# A minibinder against a Ligilactobacillus bacteriocin immunity protein

A lone asparagine sits midway along the helical site on this target, a bacteriocin immunity protein from Ligilactobacillus, with acidic and aliphatic side chains on either side. The binder was a 72-residue minibinder. All structures here were computed, and every effect was judged at a predicted interface, not measured.

Target sequence: MTEEQEKLLDISIELGELANQADLYADLLDAYIMDLRRGEPTAQAYLIKLLPKLRDALSSHSKDLYKLSDTVCPED

Starting binder sequence: SLRDMSKEELIKELEKAIKKAEEVAKKEPHPFLKMKIEEKIQAGKDLIKQDPTKLALINIIEYLRLWIDFFQ

The predicted pose of the binder on its target:
């Protein structure tokens, strides 16, 4: 595999990791929003546990996407 | 690291991740979440049979591992 192909593979793997995280947190939010709308007694506790993880994941996504943007098209 | 594995090694890693995800799915009380992980488990099983790329294998292994880690 060429150096360029190896770089593209690494970028693709990182994009997949970001997509996987987004998919998981979207599914968790859907489940807990459903529970909250139904009045399930545990919904608030689950959301309190989820929200800091989601905030950290979104912060990480922002940093990782900026890094990937620079990797794909370096300014120099 | 999954990046450095052969396709055969990746298939073995996917089979291992599927078994762990099945254990997590059996314990999952939320029917929507259970359905979601079971769909991904089935996608992994189907992928093994369909001459997958290494990237496709890596992506689904990482998804299953992420789910397993969240629920432990």
């Amino acid at each position: 595999m060429t150096e360029e192909q190896e770089k593209l593979l690494d970028i693709s793997i990182e994009l997949g990791e970001l997509a996987n995280q987004a998919d998981l947190y979207a599914d968790l939010l859907d489940a807990y929003i459903m529970d909250l709308r139904r009045g399930e007694p545990t919904a608030q506790a689950y959301l309190i546990k989820l929200l800091p993880k989601l905030r950290d994941a979104l912060s990480s996504h922002s940093k990782d996407l900026y890094k990937l943007s620079d990797t794909v098209c370096p300014e120099d | 690291s999954l990046r450095d594995m052969s396709k055969e090694e990746l298939i073995k890693e996917l089979e291992k991740a599927i078994k762990k995800a099945e254990e997590v799915a059996k314990k999952e009380p939320h029917p929507f979440l259970k359905m979601k992980i079971e769909e991904k488990i089935q996608a992994g099983k189907d992928l093994i049979k369909q001459d997958p790329t290494k990237l496709a294998l890596i992506n689904i292994i990482e998804y299953l591992r992420l789910w397993i880690d969240f629920f432990q």

In the starting model, binder R3 paired with target E6 and D10, while binder H30 and helix 2 covered the target from D27 to D35. Between these ends, binder helix 3 ran past target I13, N20, L24 and L28. Each step placed mutations in the incumbent, the best binder so far, and was compared with it.

## Helix 3 and the loops

In step 1, F70Y came out ahead in the prediction and became the incumbent. The helix 3 ring still lay against target L24 and L28 but no longer reached K53. Tyrosine adds a hydroxyl that may suit the edge of a hydrophobic patch, although no new contact explained the gain.

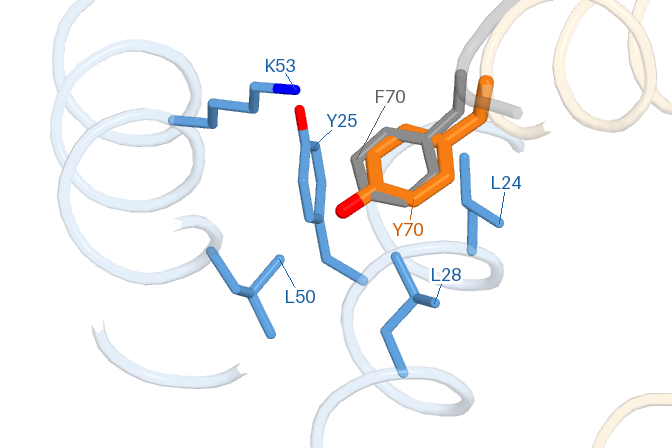
F70Y near target L24, L28 and K53, with the old side chain gray, the new one orange and target residues blue. Each close-up shows one of several predicted models, with close polar atoms joined by dashes; the text follows the consensus of the predictions, so the two can differ.

Step 2 combined R3Y and L66R and came out far behind, with no reliable binding mode predicted. Tyrosine could not supply the arginine's salt bridge to target D10, and position 66 took a long cation where leucine had met target N20, Q21 and L24. Either could have been responsible.

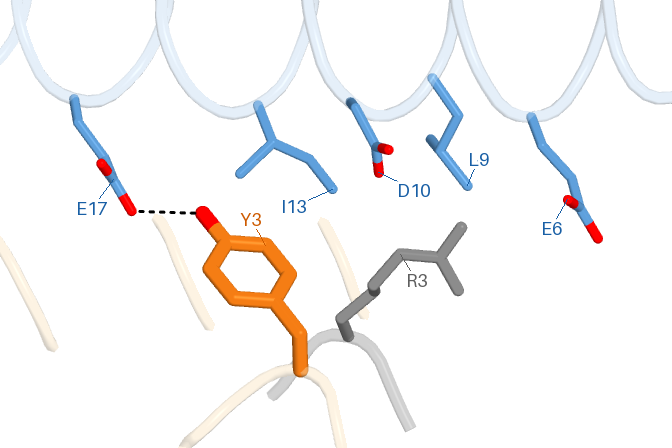
R3Y near target E6, D10 and I13.

H30S, in step 3, finished behind the incumbent. Serine kept the loop's hydrogen bond to target D35 but lost both the packing against target A31 and the bond to its backbone. The neighboring binder F32 and L33 also left target D27. Serine was probably too short to replace the ring.

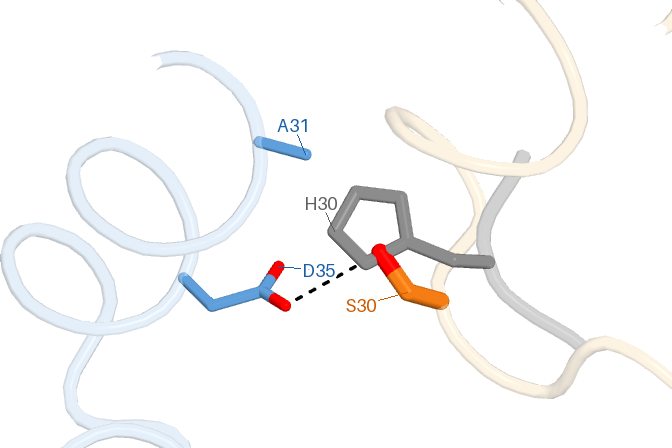
H30S beside target A31 and D35.

Step 4 brought together R3Y, H30R, F32H and Y63M, and fell far behind. The variant could not be placed with confidence. The original residues had engaged target D10, D35, M34 and N20, respectively, so the changes spanned the site and none could be singled out.

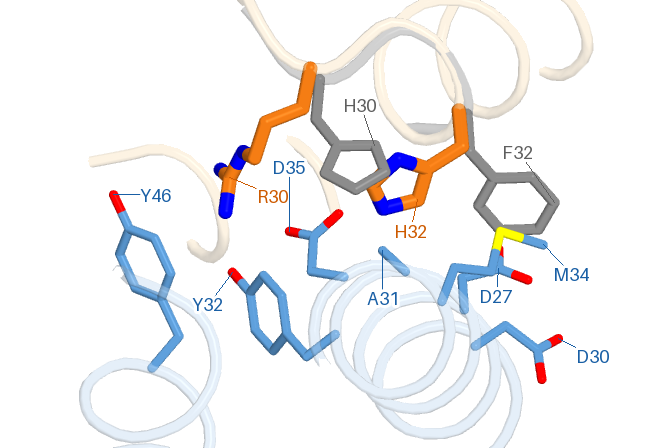
F32H and H30R near target D30, A31, M34 and D35, with the variant laid onto the earlier design's pose.

## Helix 2 and the target's aspartates

The prediction put step 5, comprising F32L, K36P, E62Q and Y63H, behind. Binder L32 kept target A31 and M34 but lacked the ring's reach to D27 and D30. Proline, which also tends to disrupt helices, removed the salt bridge to target D27. Binder Q62 remained marginal, and a new hydrogen bond from binder H63 to target N20 apparently did not compensate.

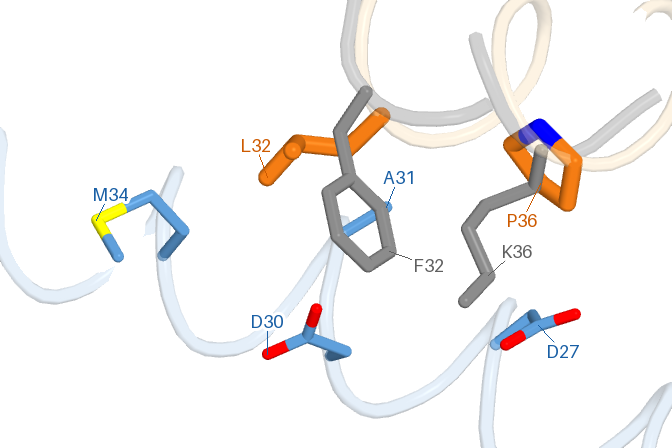
F32L and K36P facing target D27, D30, A31 and M34.

With R3E, H30Y, E62D and F71W, step 6 came out far behind and gave no dependable complex. Charge reversal beside target D10 was one plausible cause, but larger rings also replaced those at target A31 and L28, and the acid near target E17 was shortened.

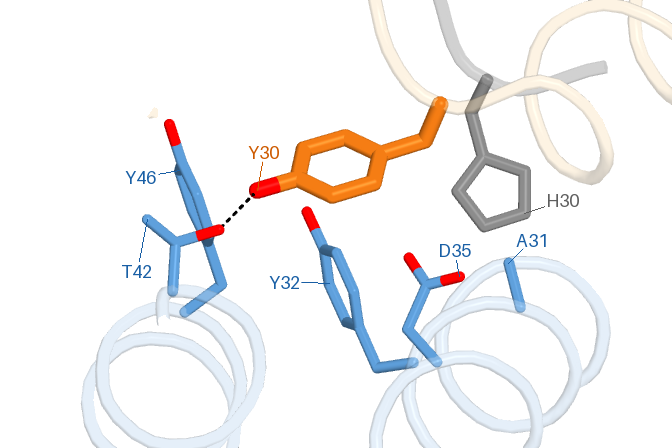
H30Y near target A31, Y32 and D35.

F32Y alone, in step 7, came out about level and was not retained. The ring preserved its contacts with target D27, D30, A31 and M34, and the hydroxyl added a hydrogen bond to D30. Such a bond may only repay the cost of displacing water.

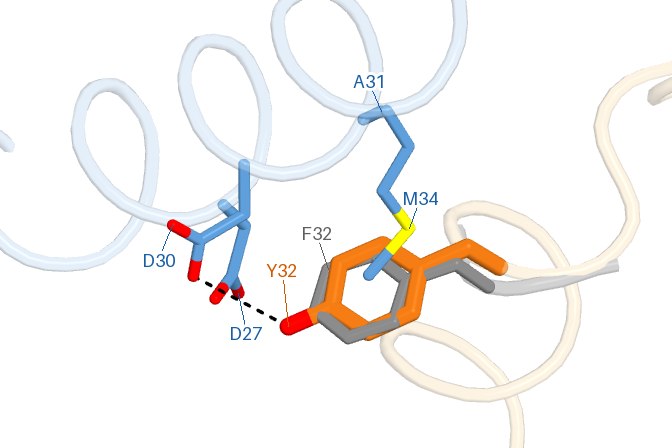
F32Y against target D27, D30, A31 and M34.

Step 8, K36R with L55M, landed far behind. Arginine maintained the salt bridge to target D27, and methionine met target L9, S12 and I13 as leucine had. Elsewhere, binder I58 lost target I13 and binder L66 lost target L24, while binder Y63 and W67 gained target D27. These shifts did not readily explain so large a decline.

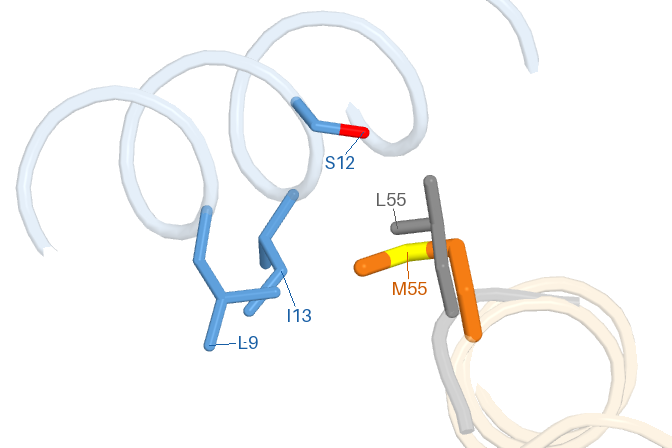
L55M beside target L9, S12 and I13.

Tested by itself in step 9, R3E came out behind. Arginine had formed a salt bridge with target D10 and a hydrogen bond to the backbone of target E6. Glutamate lost both and set a negative charge near D10, though it still touched target I13. This acidic end of the site appeared to prefer a cation.

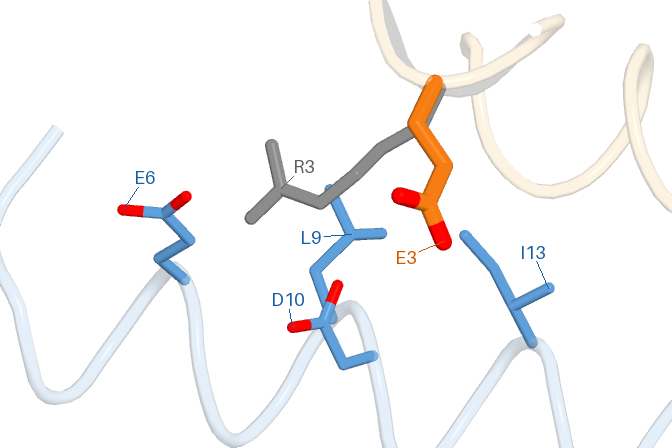
R3E near target E6, D10 and I13.

Step 10 paired F32Y with Y63G and came out ahead, so both mutations were carried forward. Binder Y32 again bonded to target D30, though it left D27. Glycine gave up most of the contact with target N20, and binder W67 gained target D27. Since F32Y alone had been neutral, removing the ring at 63 probably mattered, at least alongside it, perhaps by letting helix 3 settle differently.

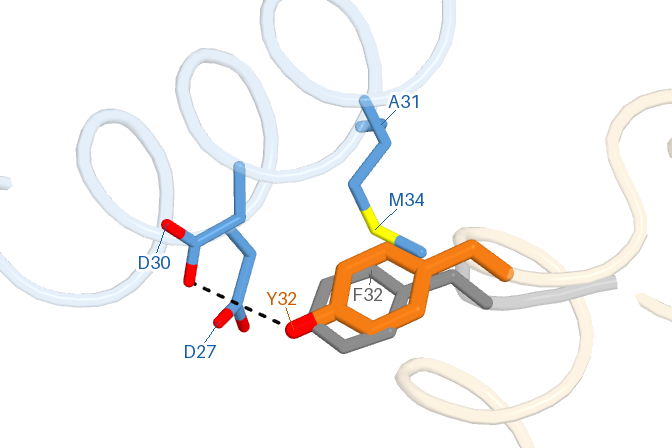
F32Y near target D27, D30, A31 and M34.

## Around the target's leucine patch and its flanks

W67A and Y70L together, in step 11, were far behind in the prediction. Alanine still touched target L24 but lost the tryptophan's contact with D27, while leucine met target L24 and L28 as tyrosine had. Although most partners remained, the smaller side chains presumably buried less of this hydrophobic surface.

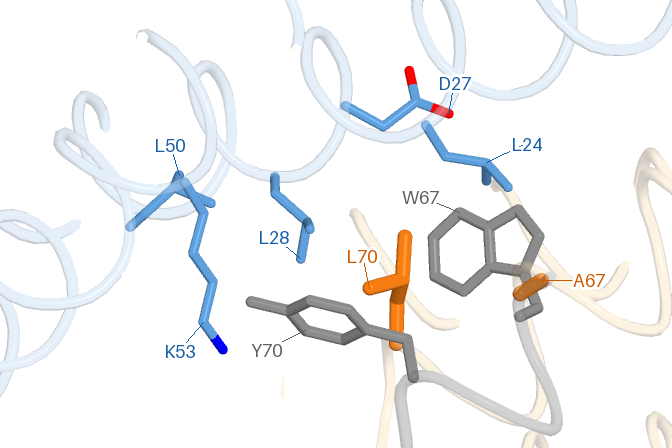
Y70L and W67A over target L24, D27 and L28.

Step 12 applied H30S to the current incumbent and came out behind. Histidine had rested against target A31 and D35 and hydrogen-bonded to D35, whereas serine only grazed them. Binder Y32 also lost its bond to target D30. As in step 3, shortening this residue seemed to unsettle the adjoining helix.

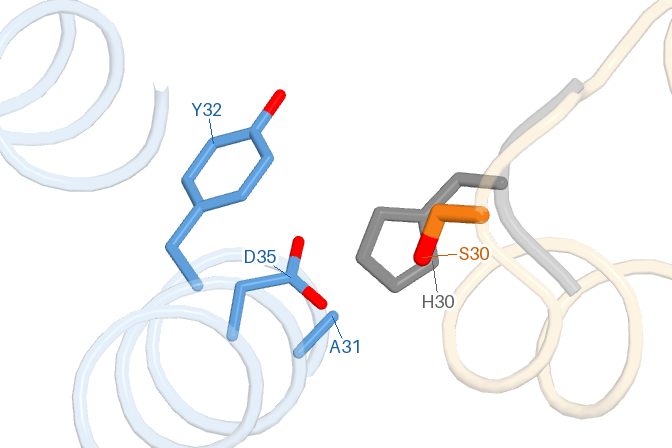
H30S near target A31, Y32 and D35.

For L33I, in step 13, the prediction was essentially a tie, and the incumbent stayed. Both isomers contacted target L28, A31 and Y32, and binder W67 picked up target L28. This spot in helix 2 appeared to accept either branching pattern.

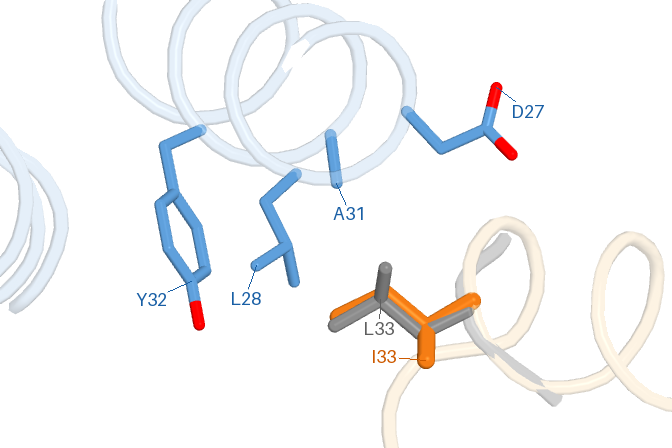
L33I against target L28, A31 and Y32.

Step 14, V24I, finished roughly even and was not kept. Neither side chain at this helix 1 position made a persistent contact with the target, so the extra carbon had little chance to affect the interface.

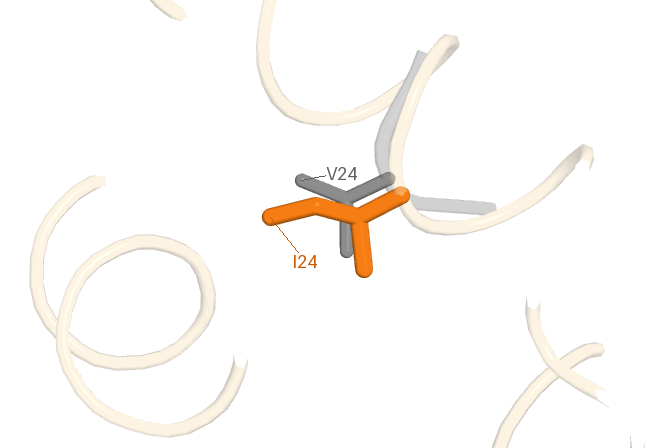
V24I, with no target residue close enough to be drawn.

R3K plus L33F left step 15 behind. Lysine formed salt bridges with target E6 and D10 but lost arginine's hydrogen bond to the E6 backbone. Phenylalanine kept the leucine's partners, target L28, A31 and Y32, while nearby binder H30 lost target A31. The missing guanidinium group or crowding by the ring could each have contributed.

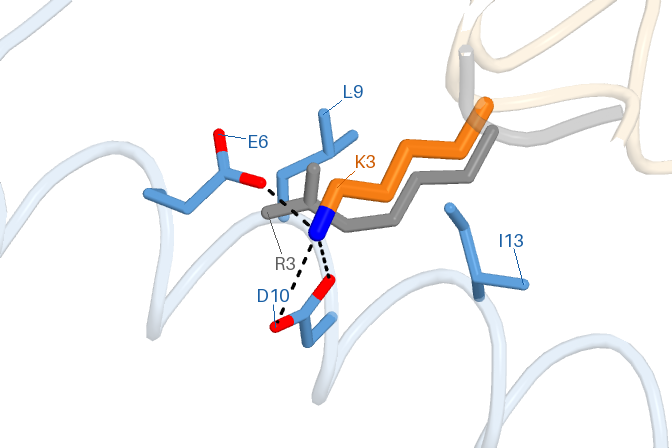
R3K near target E6, L9, D10 and I13.

Step 16 introduced K36L, I58V, L66F and Y70F and came out far behind, without a trustworthy placement on the target. It removed the charge that paired with target D27, trimmed a side chain on target I13, added bulk near target N20 and Q21, and reversed step 1. Their separate costs were unknown.

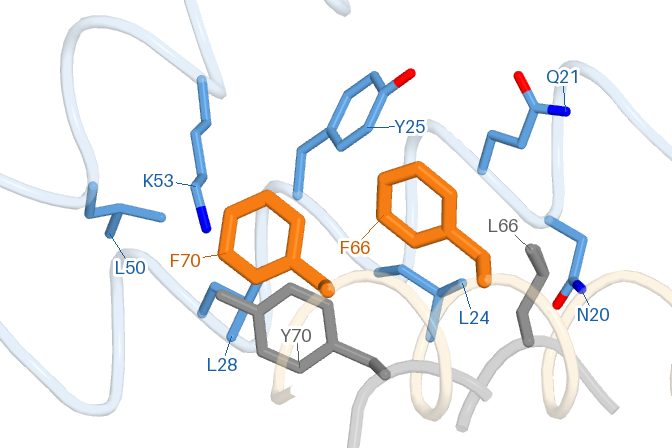
Y70F and L66F near target N20, Q21, L24 and L28.

## The polar center and its neighbors

Step 17, carrying P31K, L33I, E62N and L66E, came out ahead, and all four mutations entered the incumbent. Asparagine removed a negative charge close to target E17. Binder E66 kept target N20 and Q21, polar neighbors that may suit glutamate, and also reached L24. Binder W67 gained target L28, and binder Y70 gained target L50 and K53.

Binder position 31 stayed out of steady contact, and L33I, neutral alone, kept its partners. Relief of repulsion and better seating of helix 3 were plausible explanations, but no single mutation could be credited.

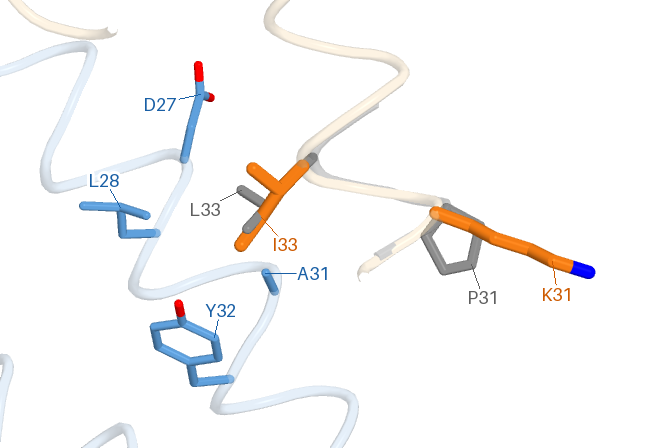
L33I and P31K near target L28, A31 and Y32.

I33M with I58W, in step 18, dropped far behind. Methionine retained target L28, A31 and Y32, and tryptophan retained target I13. Around them, however, binder R3 lost target I13, binder L55 lost target S12 and binder H30 lost target A31. The longer or bulkier replacements may have pushed their neighbors off the surface.

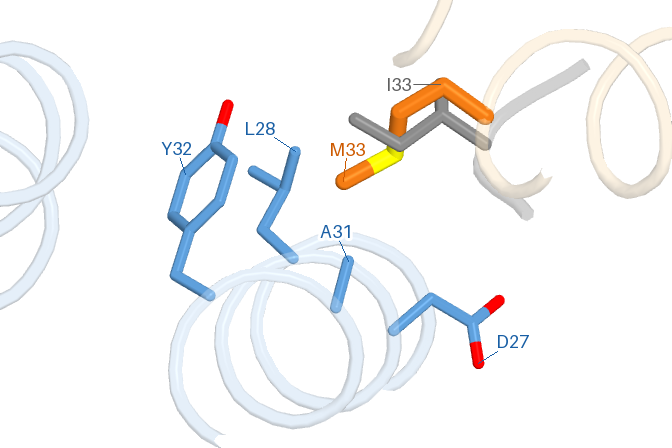
I33M against target L28, A31 and Y32.

In step 19, R3I, K40G, E66L and F71Y came out far behind. Isoleucine kept target L9 and I13 but lost the salt bridges to E6 and D10 and the backbone hydrogen bond. Glycine removed a faint contact with target N20. Binder L66 lost target L24, binder Y71 lost target L28, and binder Y70 left target L24, L50 and K53. Both ends of helix 3's surroundings thus seemed weakened, though the causes could not be separated.

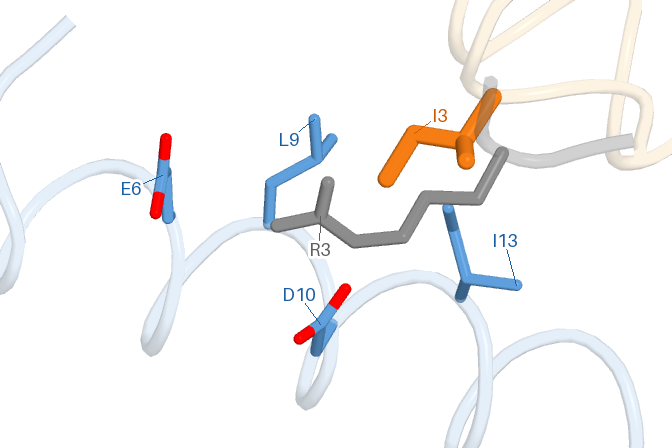
R3I near target E6, L9, D10 and I13.

## The interface as a whole

The step 17 design was the best overall. It carried P31K, F32Y, L33I, E62N, Y63G, L66E and F70Y, came out far ahead of the starting binder in the prediction, and had a confidently modelled interface.

Final binder sequence: SLRDMSKEELIKELEKAIKKAEEVAKKEPHKYIKMKIEEKIQAGKDLIKQDPTKLALINIINGLREWIDYFQ

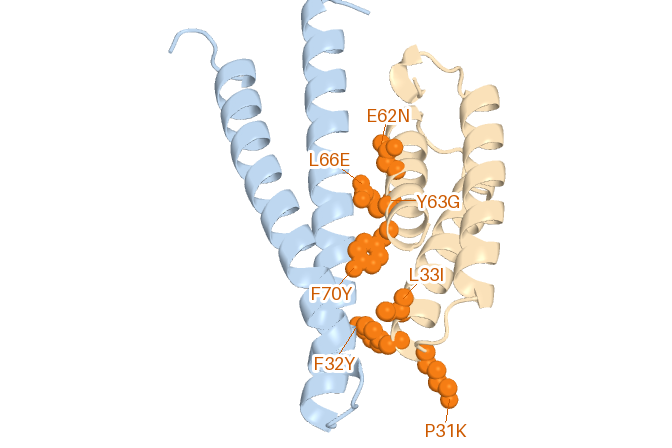
The final complex, with the target pale blue, the binder pale orange and side chains that differ from the start shown as orange spheres.

At the ends of the site, the predictions favored arginine at binder position 3, facing target E6 and D10, and histidine at 30, spanning target A31 and D35. In binder helix 2, they favored an aromatic residue at 32 over target M34, leucine or isoleucine at 33, and lysine at 36 for target D27.

Along binder helix 3, the favored design kept aliphatic L55 and I58 on target I13, N59 hydrogen-bonded to target N20 through a backbone group, and the rings of W67, Y70 and F71 over the target's L24 and L28 patch. It had a neutral residue at 62 near target E17, glycine at 63 and glutamate at 66, although these choices were tested only in combinations.

The predictions argued most directly against an acid at binder position 3 and a side chain as short as serine at 30. Less directly, they discouraged losing the positive charge at 36, enlarging 55 or 58, and shrinking the rings at 67 and 70.